Client: What surface does this minibinder cover on its target, a bacterial FAS1-like dehydratase domain-containing protein?

Target: MSDDELKKIIGKPMSKSKVVVERSAVTNFATAVCDPSPVYRDPRAAAEAGLTAIPAPPTFAFVMQSWGNFPEIQPEDVPGGNPMGEVLGPLMAKGGLVLHGEQEFEYHRPVYVGDVLSGEGTVVDAYTKESKGKTMTFVVTETRWKDDRTGEPVVTTRFNVIHRA

Starting binder: MRPRIIFYQIGDFKFILEFYKDEDTTYAIIIVIDKNGNEYELKHPYTIDYEKGKASLELIEDTLDNLPL

This is the structural model for those sequences.
């Protein structure tokens, strides 16, 4: 894919979504990341730590777009396709692998059980690297999650997806 | 056995997330399953910077270089 073609996708809207942060998902994720802290499991422990509810572990935003995105709460104008699949479609047609790169999470406040969050994603960067004679295409998206009830920013996530020829 | 979380799909590629702890470091292992059922593992240290309010899953680049052709 040419450098000009890659630059054209910068600014492309990714899907909008709304997610509900549910207690069982949070507690199960805390177990999955091997964090035994009672703050993720017991509202009394969370209150003793000065928290207003059970908090999600710091990387929970990694899975919350897949957990808690119930169909009936999503924006009406959600495209029927997969925006990342559309971006990578021409590359995938030539074969190769699609890989999960890195994720970063930047918090304005904790994510709490009971939150309803609205996320809007865009492509913020796209570039290639060469490694061992293979072209690797990186697509970086940023999702800004806000409290759906108050409009306050909560967490900004960055995610890169890699196509390797 | 660590719990497996199937968390997204892009085209024919499915992505499975696993976590494990080795000493004081938690790792995410992201497994990509292609259309033929072949699995490829990438290892991501799970890090938290409480002072900056940041957390990350970082890719160990050496594992990229070892993927099959």
């Amino acid at each position: 894919m040419s450098d000009d073609e890659l630059k054209k996708i910068i600014g492309k809207p990714m899907s909008k979504s709304k997610v509900v942060v549910e207690r069982s998902a949070v507690t199960n994720f805390a177990t999955a990341v091997c964090d035994p802290s009672p703050v993720y499991r017991d509202p009394r422990a969370a209150a003793e730590a000065g928290l207003t509810a059970i908090p999600a572990p710091p990387t929970f935003a990694f899975v919350m777009q897949s957990w808690g995105n119930f169909p009936e709460i999503q924006p009406e104008d959600v495209p029927g396709g997969n925006p990342m699949g559309e971006v990578l479609g021409p590359l995938m047609a030539k074969g190769g692998l699609v890989l999960h790169g890195e994720q970063e999470f930047e918090y304005h406040r904790p994510v709490y059980v009971g939150d309803v969050l609205s996320g809007e994603g865009t492509v913020v960067d796209a570039y290639t690297k060469e490694s061992k004679g293979k072209t690797m295409t990186f697509v970086v998206t940023e999702t800004r999650w806000k409290d759906d009830r108050t409009g306050e920013p909560v967490v900004t996530t960055r995610f890169n997806v890699i196509h390797r020829a | 056995m660590r719990p497996r979380i199937i968390f997204y799909q892009i085209g024919d590629f499915k992505f499975i997330l696993e976590f494990y702890k080795d000493e004081d470091t938690t790792y995410a292992i992201i497994i990509v399953i292609d259309k033929n059922g072949n699995e490829y593992e990438l290892k991501h240290p799970y890090t938290i910077d409480y002072e900056k309010g940041k957390a990350s899953l970082e890719l160990i680049e050496d594992t990229l270089d070892n993927l099959p052709l």

Consultant: It covers an exposed strand edge and the hydrophobic patches beside it. The binder's fifth strand pairs with target residues Gln103 to Tyr107, its sheet lies across target Phe62, Leu99 and His100, and its short helix reaches target Met136. All structures and outcomes here are computed, with nothing measured experimentally.

Client: What happens with the binder swaps I5V, F7T, H44A and Y46H?

Consultant: Predicted binding is about unchanged, so the starting design stays. Binder Thr7 gives up target Phe62 and Ser66, and Ala44 loses a hydrogen bond to target Gly101. Binder His46 keeps the tyrosine's contacts, while Val5 adds target Phe29, so gains may offset losses.

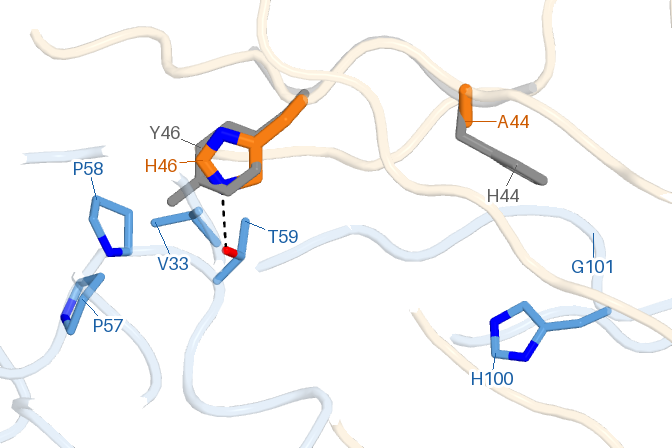
Y46H and H44A near target Val33, Thr59 and Gly101, with old side chains gray, new ones orange and target residues blue. In every panel, a dashed line is a polar contact in that particular model; a bond that most other predictions lack is treated as absent in the text.

Client: How about F7N with V32S?

Consultant: This candidate is predicted to improve binding greatly and becomes the best design so far. On the binder's first strand, Asn7 lets go of target Phe62 and Ser66, while its neighbors Tyr8 and Ile6 pick up target Phe62, Val63 and Trp67. Binder Ser32 touches target Leu99, as valine does. The repacking may help, but neither swap is tested alone.

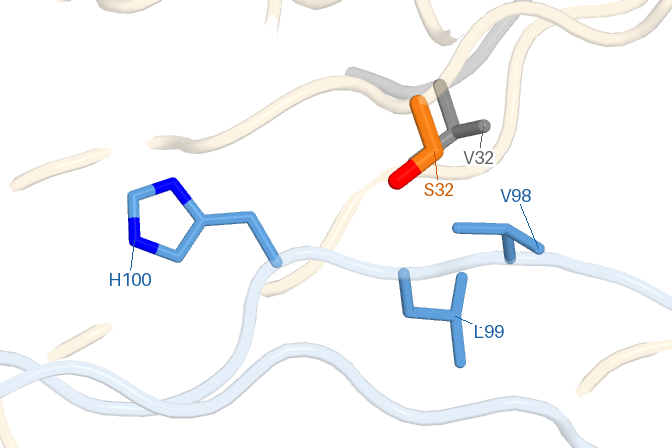
V32S beside target Val98, Leu99 and His100.

Client: And adding G53R?

Consultant: It is predicted to improve binding, and it is kept. On the pairing strand, binder Arg53 retains glycine's backbone hydrogen bond with target Tyr107, and now also rests against that residue and bonds to the backbone of target His108. A long side chain with a polar tip probably secures this end of the pairing.

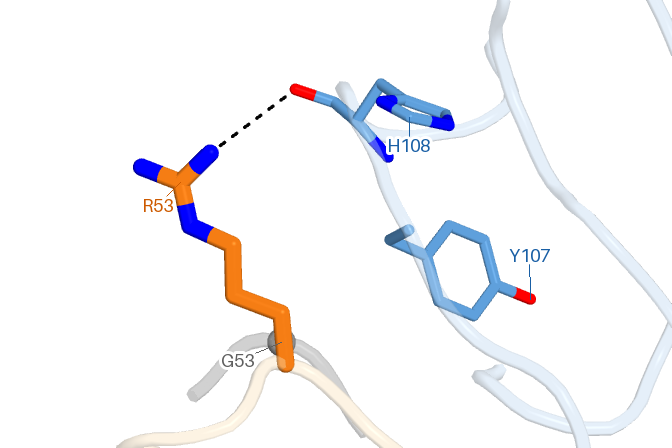
G53R beside target Tyr107 and His108.

Client: What do K21E and L59P do?

Consultant: Together they are predicted to impair binding severely and are dropped. Binder Glu21 still meets target Cys34, and Pro59 adds target Gly101 to leucine's contact with Glu102. However, binder Glu58 comes close to that same acidic residue, and binder Glu61 loses its salt bridge to target Lys129. Proline may distort the turn out of the pairing strand.

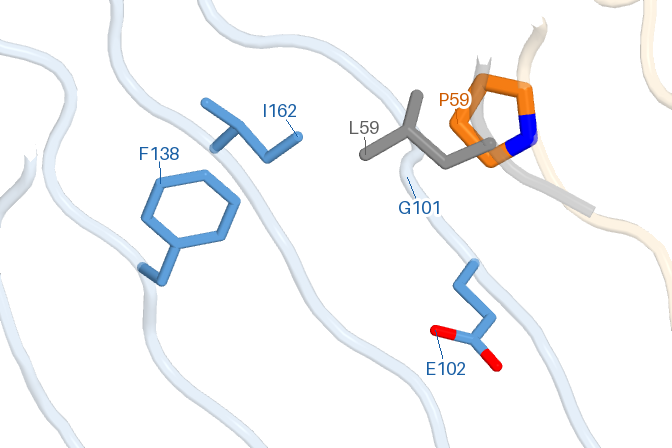
L59P near target Gly101 and Glu102.

Client: What about N7I alone?

Consultant: That is predicted to impair binding greatly, so Asn7 stays. The asparagine only grazes target Ser66, whereas isoleucine sits against target Phe62. Elsewhere, binder Ile10 and Phe13 lose target Phe159 and Leu88, respectively, so the local gain may cost better packing farther along.

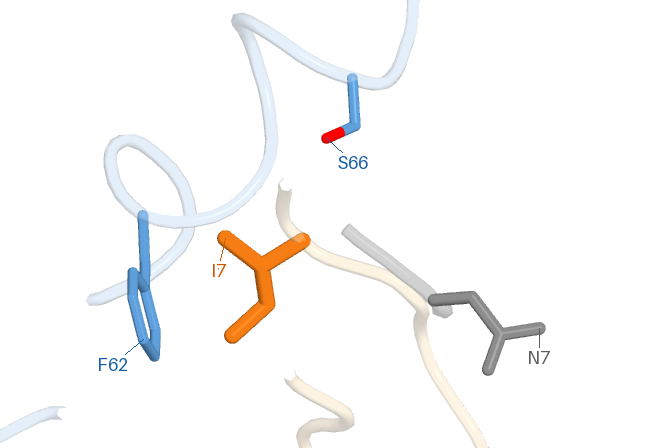
N7I near target Phe62 and Ser66, with the old binder laid onto the new pose.

Client: And F15D, on the second strand?

Consultant: It is predicted to impair binding heavily and is discarded. Binder Phe15 spans target Val98, Leu99 and His100, but aspartate reaches only His100. Its new hydrogen bond there seems poor compensation for putting a charge on a largely hydrophobic patch.

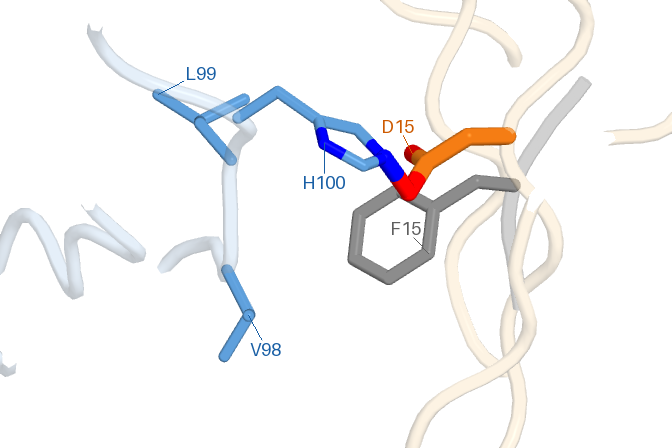
F15D beside target Val98, Leu99 and His100.

Client: How does a candidate with F13S, L17I, F19E and L57T fare?

Consultant: These swaps are predicted to impair binding drastically, and none is kept. Beforehand, binder Phe13 covers target Leu88, Met92 and Val98, binder Phe19 covers target Phe29 and Val33, and both leucines meet target Phe62. The candidate cannot be placed reliably, so its contacts are unknown, though lost hydrophobic bulk is a plausible cause.

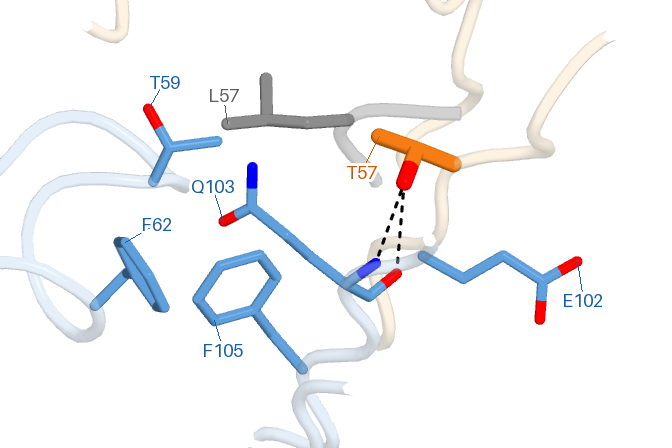
L57T near target Thr59, Phe62, Gln103 and Phe105.

Client: What about L59H with L64Y?

Consultant: The pair is predicted to impair binding sharply, so both leucines stay. Binder His59 adds a backbone hydrogen bond to target Glu102, and Tyr64 in the helix adds target Leu99 while keeping Met136 and Ile162. Binder Leu57 and Leu67 lose target Thr59 and Leu97, but the contacts don't readily explain so large a drop.

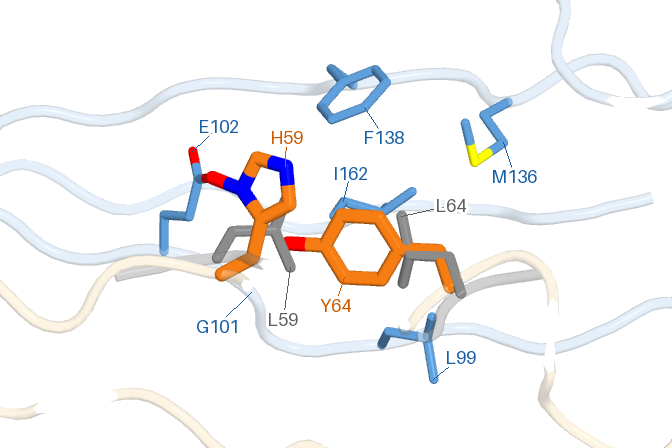
L64Y and L59H near target Leu99, Glu102, Met136 and Ile162.

Client: And I30Q, on the third strand?

Consultant: It is predicted to impair binding and is set aside. Binder Ile30 lies against target Phe62 and His100. Glutamine leaves Phe62, touches target Leu99 and bonds to the His100 backbone as the whole binder shifts. A nonpolar side chain appears better suited to that aromatic ring.

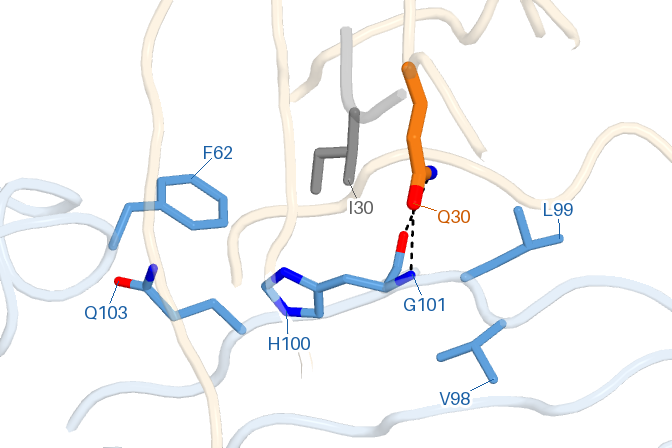
I30Q among target Phe62, Leu99 and His100.

Client: Suppose the swaps are Y8F and F13Y?

Consultant: They are predicted to impair binding greatly, and neither is kept. Without its hydroxyl, binder residue 8 keeps target Phe62 but loses its hydrogen bond and packing with target His100. Binder Tyr13 keeps phenylalanine's partners. That points toward position 8, although the new hydroxyl at 13 could also suit its greasy surroundings poorly.

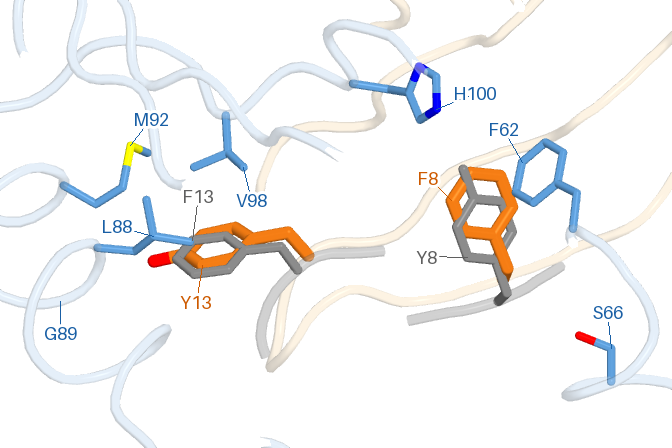
F13Y and Y8F near target Phe62, Leu88, Met92 and His100.

Client: What comes of I6Q and L42F?

Consultant: This candidate is predicted to impair binding severely and is dropped. Binder Gln6 trades packing against target Ser66 and Trp67 for a hydrogen bond to Ser66. Binder Phe42 reaches target Leu97 as well as Leu99, while binder Ile30 loses target His100. Either lost hydrophobic cover or crowding could be responsible.

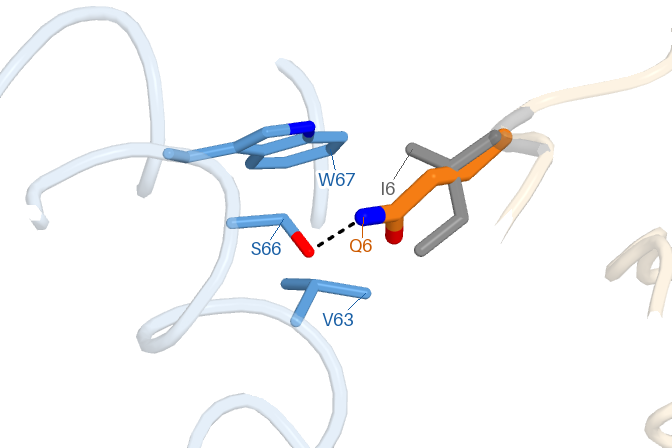
I6Q beside target Val63, Ser66 and Trp67.

Client: And E61R with D65P, in the helix?

Consultant: They are predicted to impair binding drastically, so both acids stay. Binder Glu61 forms a salt bridge with target Lys129, and Asp65 bonds to target Ser131 beside Lys132. No dependable model of the new complex emerges. Charge reversal near lysines and a proline within a helix are both plausible liabilities.

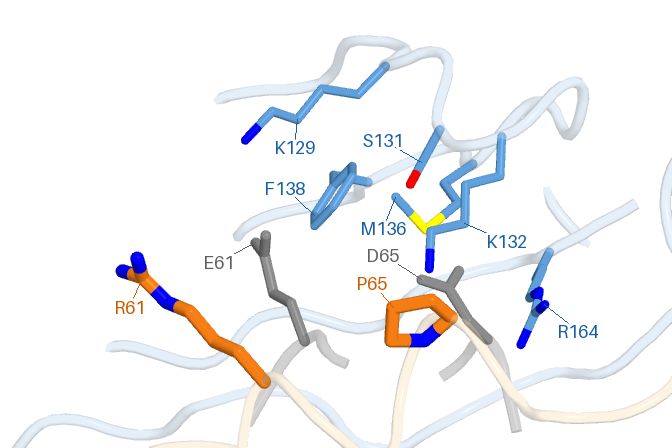
D65P and E61R near target Lys129, Ser131 and Lys132.

Client: What about H44F, Y46M, S56R and L69N?

Consultant: The combination is predicted to improve binding and becomes the best design so far. Binder Phe44 extends from target Gly101 to Glu102, with which Arg56 forms a salt bridge that serine cannot. At the binder's tail, Asn69 turns a glancing contact with target Lys134 into a hydrogen bond. Binder Met46 still touches target Thr59, but loses the hydrogen bond there and the contact with Val33. No single swap can take the credit.

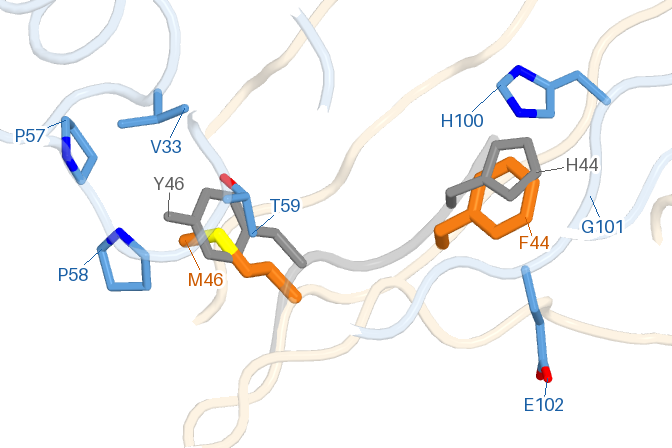
H44F and Y46M near target Val33, Thr59, Gly101 and Glu102.

Client: How do E23G and E58D compare with that?

Consultant: Binding is predicted to stay about level, and they are not adopted. Binder position 23 sits in a loop with no lasting target contact either way. Binder Asp58 brings its charge near target Glu102, which the glutamate only brushes. Binder Arg56 loses its salt bridge, suggesting that bridge is not essential.

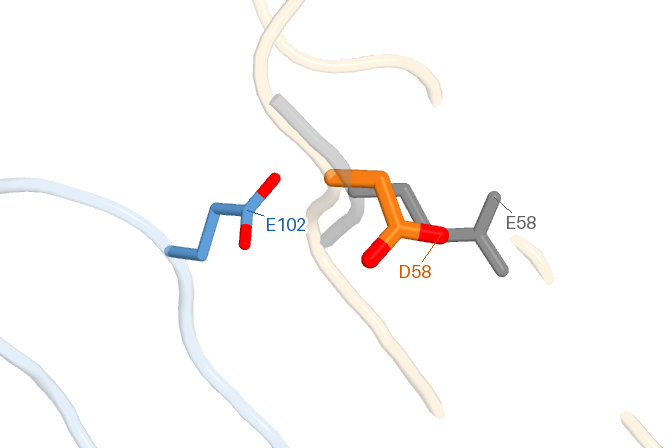
E58D beside target Glu102.

Client: And N7I together with E58D?

Consultant: There is little predicted change, so the best design so far stands. Binder Ile7 gains target Phe62 and a backbone hydrogen bond to Ser66, while binder Ile6 loses target Phe29, Val63 and Trp67. Binder Asp58 again approaches target Glu102. Since N7I alone fares much worse in the earlier design, its effect seems to depend on the surrounding sequence.

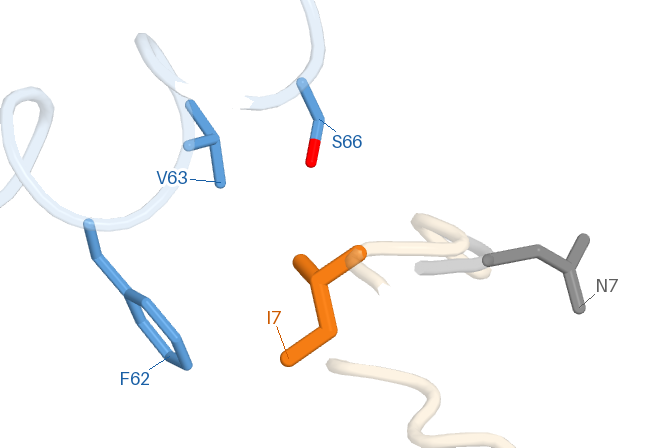
N7I near target Phe62, Val63 and Ser66, with the old binder laid onto the new pose.

Client: What does D34L do?

Consultant: It is predicted to impair binding greatly and is rejected. On the binder's third strand, leucine settles against target Leu97, which aspartate scarcely reaches. Yet binder Ile6 loses target Phe29, Val63 and Trp67. The previous candidate tolerates those same losses, so the contacts leave this result unexplained.

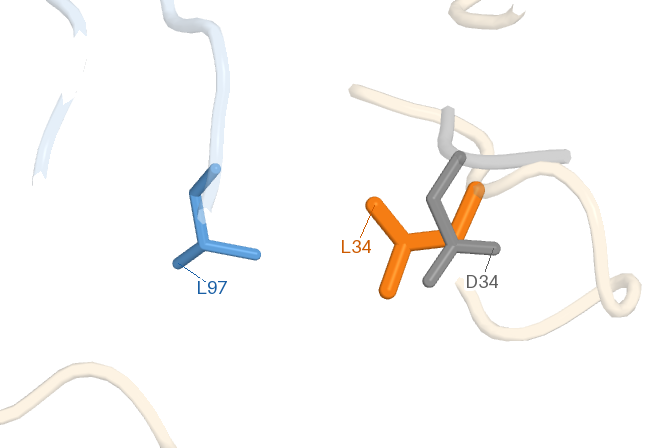
D34L beside target Leu97.

Client: Which design is best overall?

Consultant: The one carrying F7N, V32S, H44F, Y46M, G53R, S56R and L69N, which together are predicted to improve binding greatly over the start, with a confidently modelled interface.

Its sequence: MRPRIINYQIGDFKFILEFYKDEDTTYAIIISIDKNGNEYELKFPMTIDYEKRKARLELIEDTLDNLPN

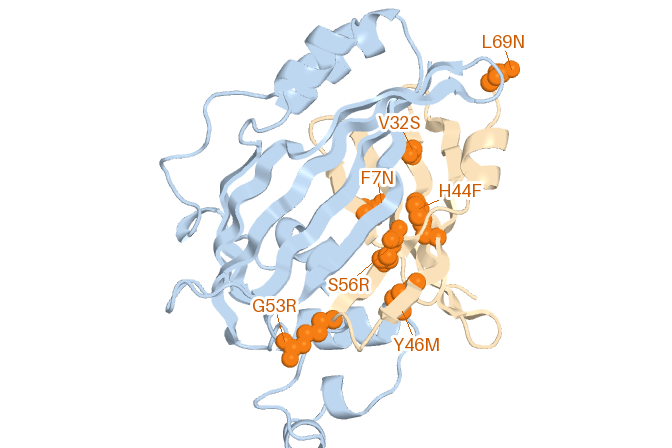
The whole final complex, with the target pale blue, the binder pale orange and side chains that differ from the start as orange spheres.

Client: So what does this target want from a binder?

Consultant: The predictions favor backbone pairing of binder residues 53, 55 and 57 with target Tyr107, Phe105 and Gln103, with arginine at 53. Alongside, they favor a hydrophobic binder face: Leu17, Ile30 and Leu57 on target Phe62, Phe15 on target Leu99 and His100, Phe13 on target Met92, and Ile6 and Phe19 around target Phe29. Binder Tyr8 adds a hydrogen bond to target His100.

At the rim, the favored design matches charges, with binder Lys54 and Arg56 facing the target strand's glutamates, and binder Glu61 and Asp65 near target Lys129 and Lys132. The predictions disfavor aspartate at binder position 15, glutamine at 30 and leucine at 34. Less certainly, because those swaps come in groups, they also disfavor proline at 59 or 65 and polar replacements elsewhere on the hydrophobic face.